Mutating a nanobody against a ChrR-like cupin protein

The target is a ChrR-like cupin domain-containing protein from Pseudomonadota: MPTTDNDTTIDFNFGRDIPVPEDFEFEPYQLGIREGVDICVLFSENVGDKTGADLAFLKYQPGAYVPGHVHIGYETVLVLQGQYIENGVEYRPGSFIVRAPGTCHSMASQEGCLILASRYKPVQQLPN

The starting binder is a nanobody of 112 residues: EVQLVESGGGLVQAGGSLRLSCVASGIDISTNVMAWYRQPPGNERDWVATIRGETLYYADSVKGRFTVSRDNAKNTLYLQMNSLEPEDTATYYCWDETNGIWGQGTLVTVSS

Predicted complex (target, then binder):
């Protein structure tokens, strides 16, 4: 069975939506069943191979669902606005989630949300 | 002891149908977010379908052919697979998304 004890969740309890600058440009996130998800990439190290570290805002419309996949690096999520659902658990603004490698997480919203999400590459060991 | 046990896999001709079952014990899955994944030979595990409350989600590749459902009285998740294609060959896994628990898998082989 996969382990579920590697994630860390910290609740800063903002108590309200956090405004973001209006000049951020979002575009539809067109992969799989990402209807109702818009993305604003802040940086991406993907060069031709699509694997690398990245950081983005994700905006979920009400009813959006993104299925999980098993990932090999650390990922983080900070909830800025609205209602974020991860693996069926609801998070509000100020929730900060660290996803350990080897875990699987879906992402959804019933009410809509804005999150800041990052992915990290693991450090490779050189052969002896 | 918490377990998810899949069954119903096997060998089937293209165009055929199978119904997979996932029986949960040690936990009540009636209100959980439950999903099916599959792992084709030599490939990564891919998402197939999710049930959350009364809402159903499907991967594009199976939409219209597969149906996810559950029977809360039997604590069982189902996947009805119709119009099977050779590309559907995989080990199918039940996933309790709420608790992060995987089943052991059941093999489906679709021959042409």
């Amino acid at each position: 069975m996969p382990t579920t004890d590697n994630d860390t969740t910290i609740d800063f309890n903002f108590g309200r939506d956090i405004p973001v600058p209006e000049d951020f440009e979002f575009e539809p996130y067109q992969l799989g069943i990402r209807e109702g998800v818009d993305i604003c990439v802040l940086f991406s190290e993907n060069v031709g191979d699509k694997t690398g570290a990245d950081l983005a805002f994700l905006k979920y419309q009400p009813g959006a669902y993104v299925p999980g996949h098993v990932h090999i690096g650390y990922e983080t999520v900070l909830v800025l606005q609205g209602q974020y659902i991860e693996n069926g658990v609801e998070y509000r603004p100020g929730s900060f989630i660290v996803r350990a490698p080897g875990t699987c997480h879906s992402m959804a919203s019933q009410e809509g949300c804005l999150i800041l999400a990052s992915r990290y590459k693991p450090v490779q060991q050189l052969p002896n | 002891e918490v377990q998810l046990v899949e069954s119903g896999g096997g060998l089937v001709q293209a165009g055929g149908s199978l119904r997979l079952s996932c029986v949960a014990s040690g936990i009540d899955i009636s209100t959980n977010v439950m999903a099916w994944y599959r792992q084709p030979p030599g490939n990564e595990r891919d998402w197939v379908a999710t049930i959350r409350g009364e809402t159903l989600y499907y991967a594009d590749s199976v939409k219209g052919r597969f149906t996810v459902s559950r029977d809360n009285a039997k604590n069982t998740l189902y996947l009805q697979m119709n119009s099977l294609e050779p590309e559907d060959t995989a080990t199918y896994y039940c996933w309790d998304e709420t608790n992060g628990i995987w089943g052991q898998g059941t093999l489906v082989t679709v021959s042409s």

The site on the target combines strand residues, including G63, Y65, C104 and S106, with loop residues, including G68, N87, G88, Q110 and L126. Numbering runs sequentially along each chain and follows no antibody scheme. Every structure and every verdict on binding here is computed rather than measured. Each round makes one mutation in the running best, which at first is the starting nanobody.

Round 1 changes Y to E at position 57, in CDR2, and the predicted association with the target is disfavored relative to the running best. Neither binder can be placed reliably on the target, so contacts offer no explanation.

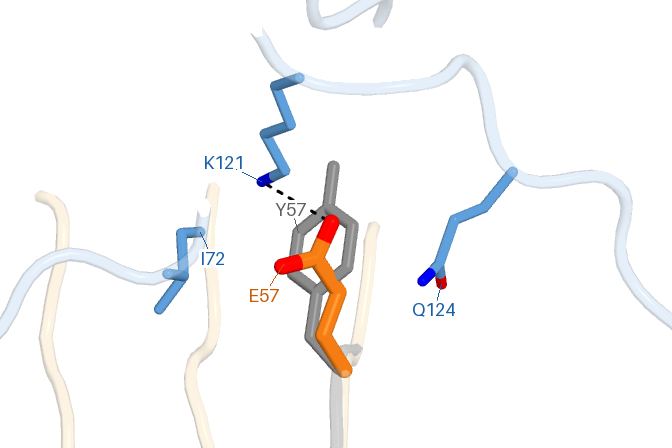
Y to E at position 57, overlaid near target I72, K121 and Q124, with the old side chain gray, the new one orange and target residues blue. Dashes in these pictures mark polar contacts in a single prediction; the text goes by what most predictions agree on, which may be fewer bonds.

In round 2, R to T at position 52, also in CDR2, is predicted to be a wash. A small polar side chain replaces a long, positively charged one but finds no consistent partner on the target. The binder keeps R52.

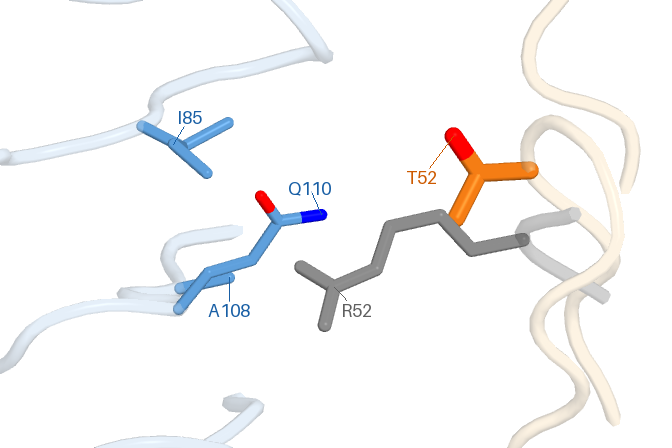
R to T at position 52, with target I85, A108 and Q110.

When round 3 introduces E to Q at position 97, in CDR3, predicted binding declines. The mutation preserves size while removing a negative charge. That charge may matter, although neither binder has a dependable placement to show why.

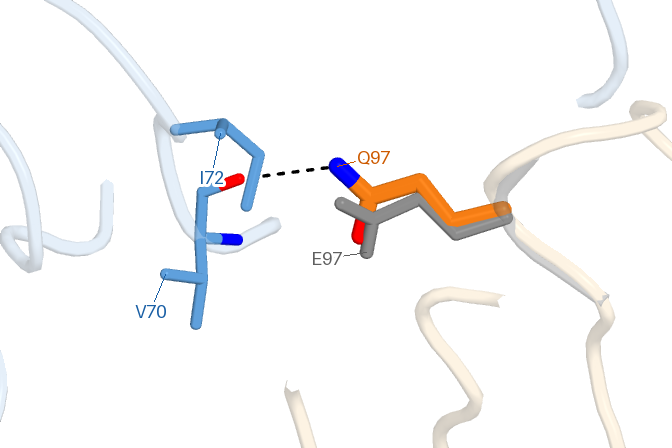
E to Q at position 97, overlaid near target V70 and I72.

Swapping I to F at position 101 in round 4 is expected to leave an about equally good binder. The binding arrangement is uncertain with either an aliphatic or an aromatic side chain at this CDR3 position, and the starting design remains the running best.

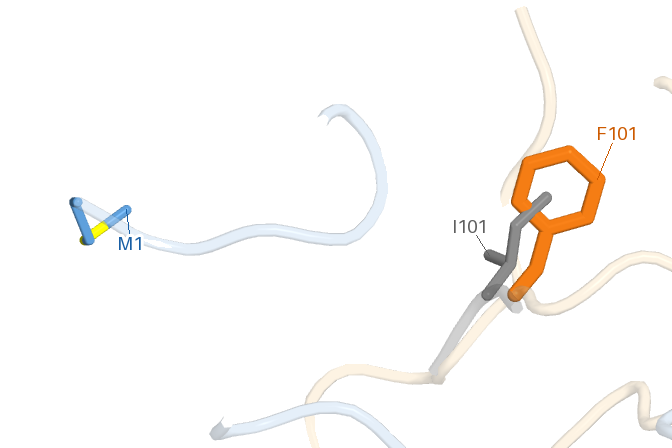
I to F at position 101, with target M1.

For the binder carrying R to L at position 52, in round 5, the predicted association is favored over the running best. The nanobody now takes a defined position, with its L52 against target I85 and G88. Threonine also removed the charge but brought no gain, so the benefit probably comes from leucine's larger nonpolar surface. L52 is carried forward.

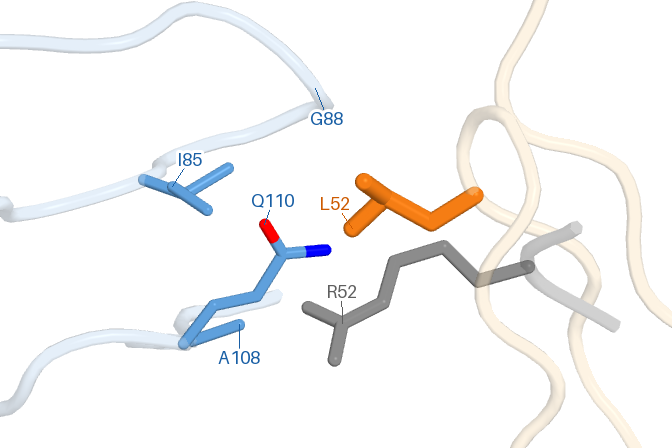
R to L at position 52, with target I85, G88, A108 and Q110.

In round 6, Y to G at position 57 is predicted to be a large setback. Binder Y57 rests against target Y65, and glycine has no side chain to take its place. The variant has no reliable placement, suggesting that this aromatic contact helps anchor the complex.

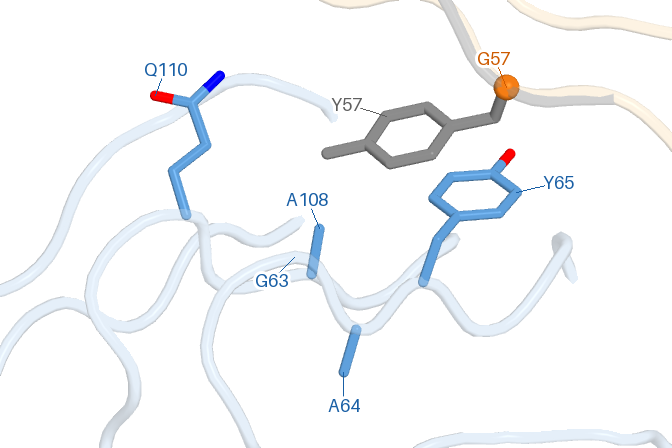
Y to G at position 57, overlaid near target G63, A64 and Y65.

When round 7 introduces G to N at position 100, in CDR3, modelled binding improves. Neither residue contacts the target consistently, but the interface shifts elsewhere. Binder V33 moves from target N87 to G88, binder Y37 gains a hydrogen bond to the backbone of target G68, and binder L52 meets target Q110. Meanwhile, binder T55 loses its hydrogen bond to target Q110, and binder W95 leaves target L126. The effect seems indirect, perhaps because replacing glycine restricts the loop's shape. N100 is carried forward.

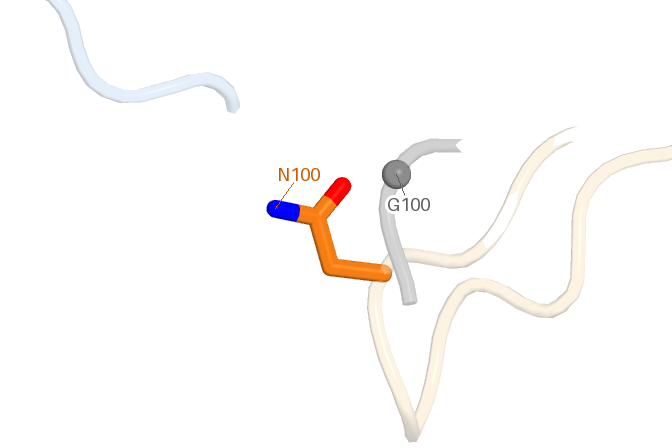
G to N at position 100, with no target residue close enough to draw.

Swapping T to K at position 55 in round 8 is expected to leave binding about as strong. This CDR2 threonine only grazes target Q110, and lysine only grazes target G63. The position appears peripheral, and T55 stays.

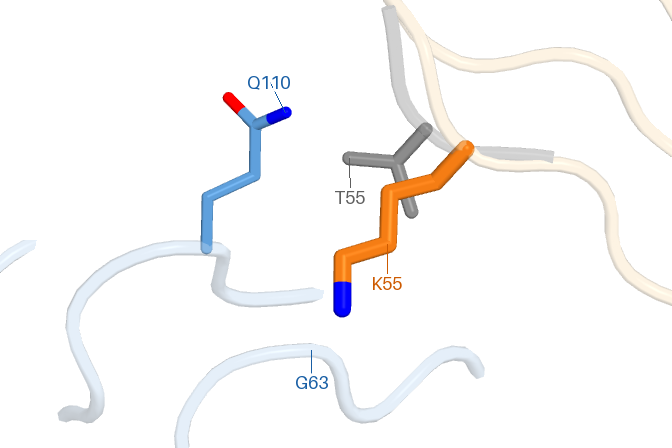
T to K at position 55, with target G63 and Q110.

With E to L at position 97, in round 9, the computed association is strongly disfavored relative to the running best. Binder E97 forms hydrogen bonds to target Y65 and S106 and lies against target N87. Leucine's side chain cannot accept such bonds, which may explain why the variant finds no settled position.

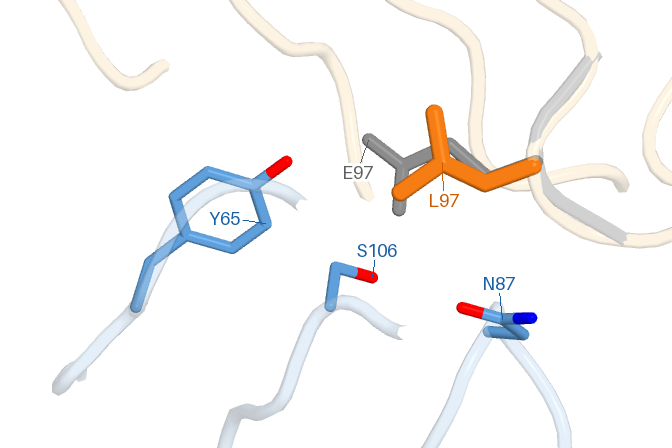
E to L at position 97, overlaid near target Y65, N87 and S106.

In round 10, T to H at position 50 is predicted to be a major setback. Binder T50, in CDR2, both touches target Y65 and hydrogen-bonds to it. With histidine the complex becomes uncertain, plausibly because the ring is too bulky for a space that suits threonine.

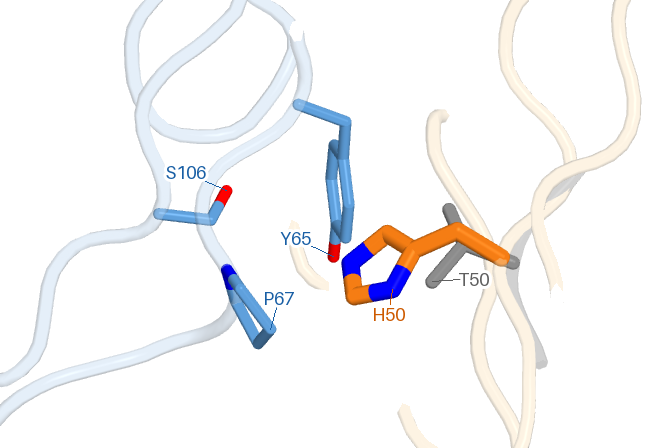
T to H at position 50, overlaid near target Y65, P67 and S106.

When round 11 introduces Y to L at position 57, predicted binding declines sharply. In the running best, Y57 lies against target G63 and Y65 and hydrogen-bonds to the G63 backbone. Leucine is hydrophobic but has neither ring nor hydroxyl, and the variant cannot be placed reliably. Nonpolar character alone seems insufficient.

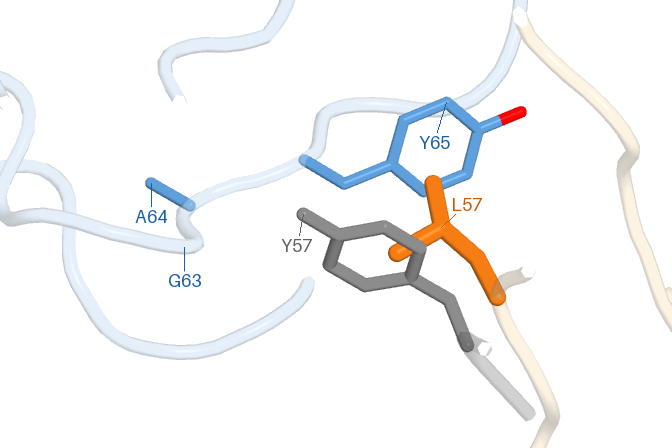
Y to L at position 57, with target G63, A64 and Y65.

Swapping Y to R at position 57 in round 12 is expected to leave a much weaker binder. Arginine is long and can donate hydrogen bonds, yet it yields no dependable complex. The surface at target G63 and Y65 apparently prefers tyrosine's rigid ring tipped with a hydroxyl.

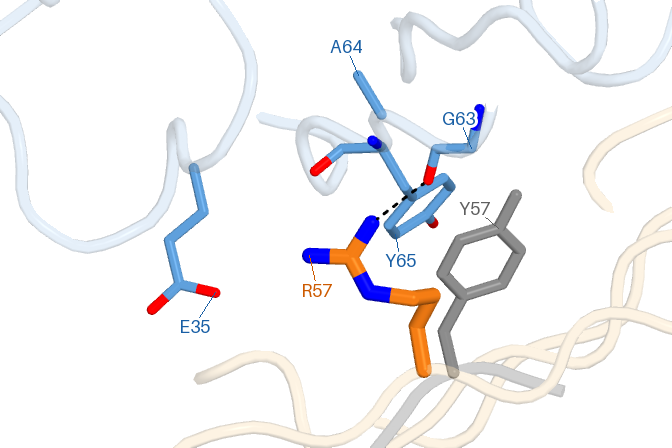
Y to R at position 57, with target E35, G63, A64 and Y65.

For the binder carrying T to D at position 98, in round 13, the predicted association is strongly disfavored. Both residues merely brush target N87 and G88 from CDR3, so the contacts do not explain the loss. One possibility is that another negative charge is poorly tolerated beside binder E97.

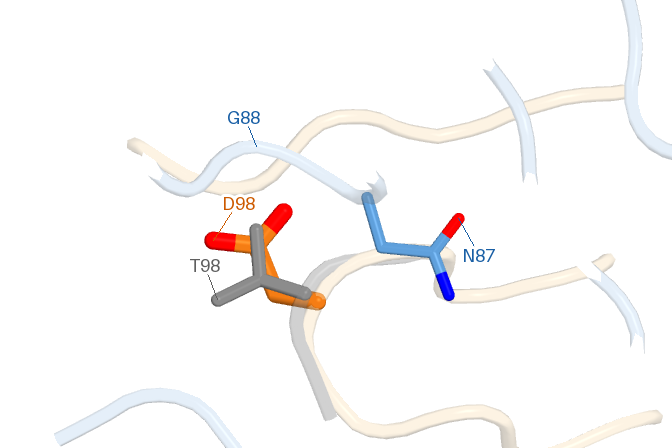
T to D at position 98, with target N87 and G88.

In round 14, E to M at position 97 is predicted to be a large setback. Methionine has similar reach but no carboxylate to engage the hydroxyls of target Y65 and S106. The variant lacks a clear binding arrangement, suggesting that filling the space is not enough.

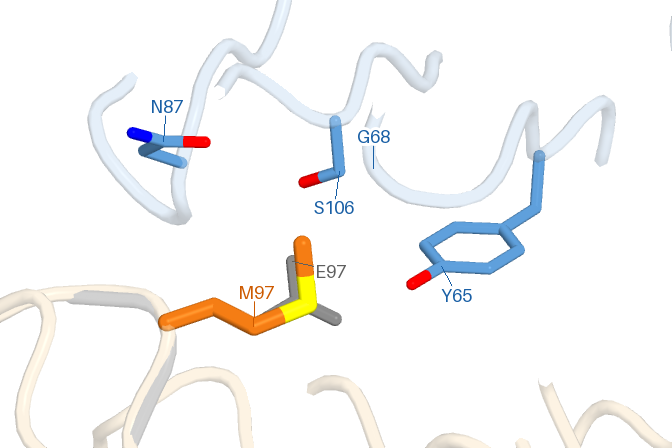
E to M at position 97, overlaid near target Y65, N87 and S106.

When round 15 introduces T to N at position 98, computed binding improves. Where threonine made only glancing contact, asparagine sits against target G88 and hydrogen-bonds to its backbone. Its neutral amide can donate a hydrogen bond, unlike the similarly sized, charged aspartate, which may account for their opposite outcomes. N98 is carried forward.

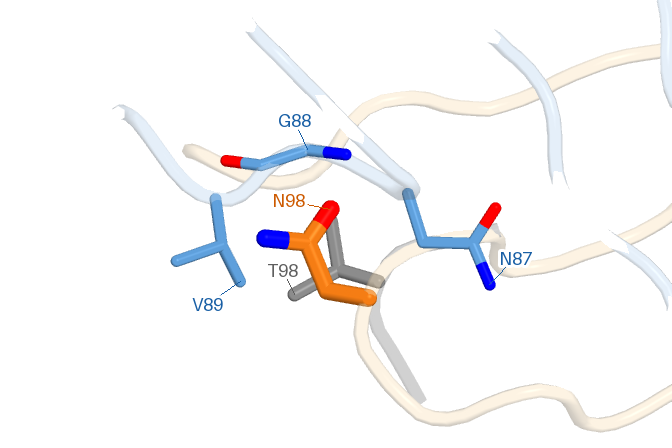
T to N at position 98, with target N87, G88 and V89.

Swapping L to G at position 52 in round 16 is expected to leave a far weaker binder. Binder L52 now rests on target Q110, and without its side chain the placement becomes uncertain. Together with the arginine and threonine results, this points to a need for moderate nonpolar bulk.

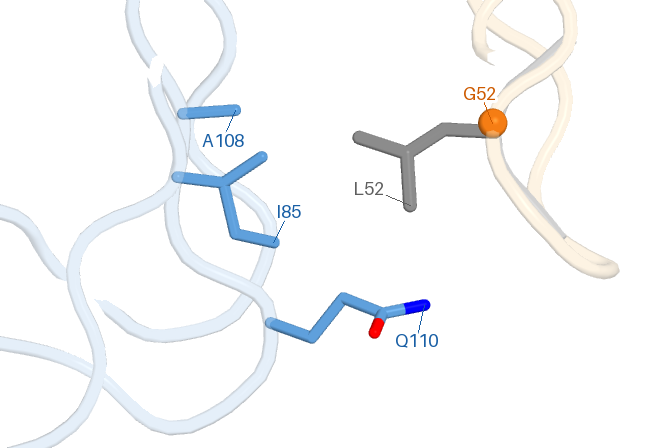
L to G at position 52, overlaid near target I85, A108 and Q110.

With E to H at position 97, in round 17, the modelled association is heavily disfavored relative to the running best. Histidine can form hydrogen bonds, but no reliable complex emerges. Its ring probably cannot match the charge and geometry that glutamate presents to target Y65 and S106.

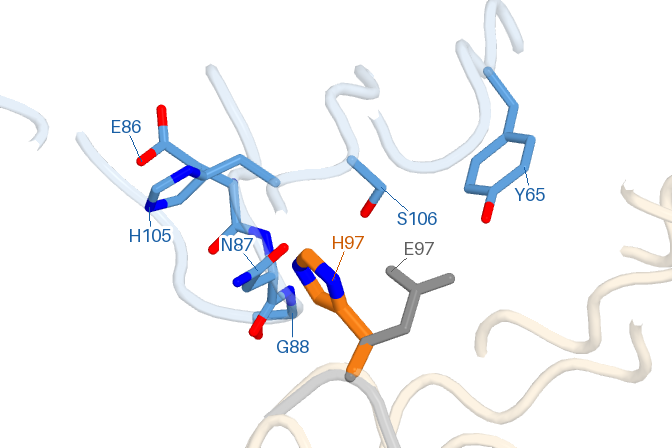
E to H at position 97, overlaid near target Y65, N87 and S106.

In round 18, V to R at position 33, in CDR1, is predicted to be a severe setback. Binder V33 fits against target G88, whereas the arginine variant has no settled position. A long, charged side chain may not fit where the target's backbone comes so close.

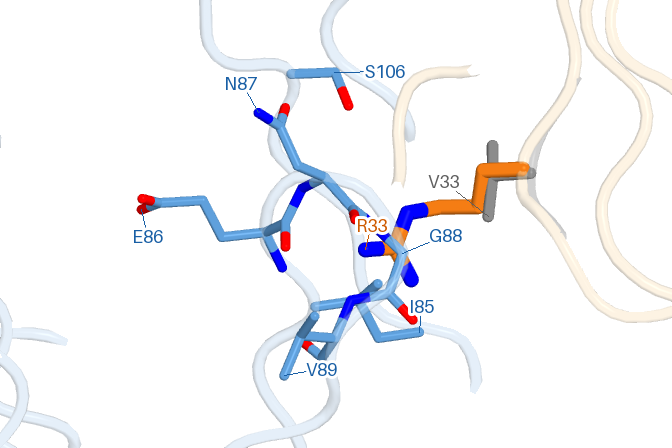
V to R at position 33, overlaid near target N87, G88 and V89.

The best design overall combines R to L at position 52, T to N at position 98 and G to N at position 100. It has a confidently modelled interface and is predicted to bind far better than the starting nanobody.

Its sequence is: EVQLVESGGGLVQAGGSLRLSCVASGIDISTNVMAWYRQPPGNERDWVATILGETLYYADSVKGRFTVSRDNAKNTLYLQMNSLEPEDTATYYCWDENNNIWGQGTLVTVSS

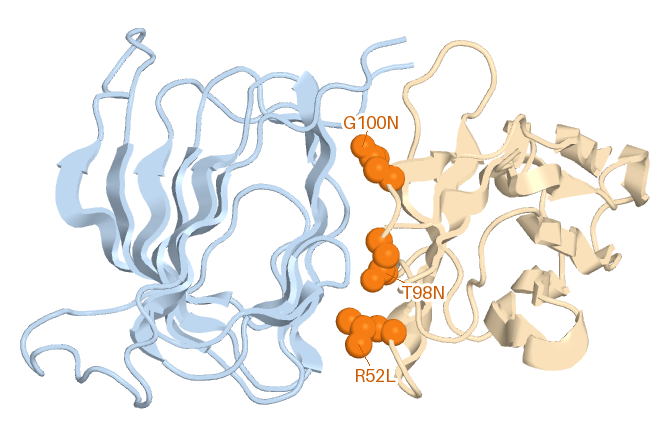
The whole final complex, with the target pale blue, the binder pale orange and the side chains that differ from the start as orange spheres.

The predictions favor a binder that surrounds target Y65 with tyrosine at position 57, a small hydroxyl-bearing threonine at 50 and glutamate at 97, which also reaches target S106. Against target G88, they favor a compact valine at binder position 33 and a neutral amide at 98. Binder position 52 suits the nonpolar bulk of leucine, while asparagine at 100 seems to help indirectly.

Other binder residues, untested by mutation, complete the modelled interface. W47 covers target I33, Y65 and P67, W95 meets target G68 and C104, and Y37 and W102 touch target L126. Binder Y37 and Q39 also hydrogen-bond to the target's G68 backbone and N128, respectively.

The predictions argue against giving up the binder's tyrosine at 57 or carboxylate at 97, removing the side chain at 52, placing histidine at 50 or arginine at 33, and adding a negative charge at 98.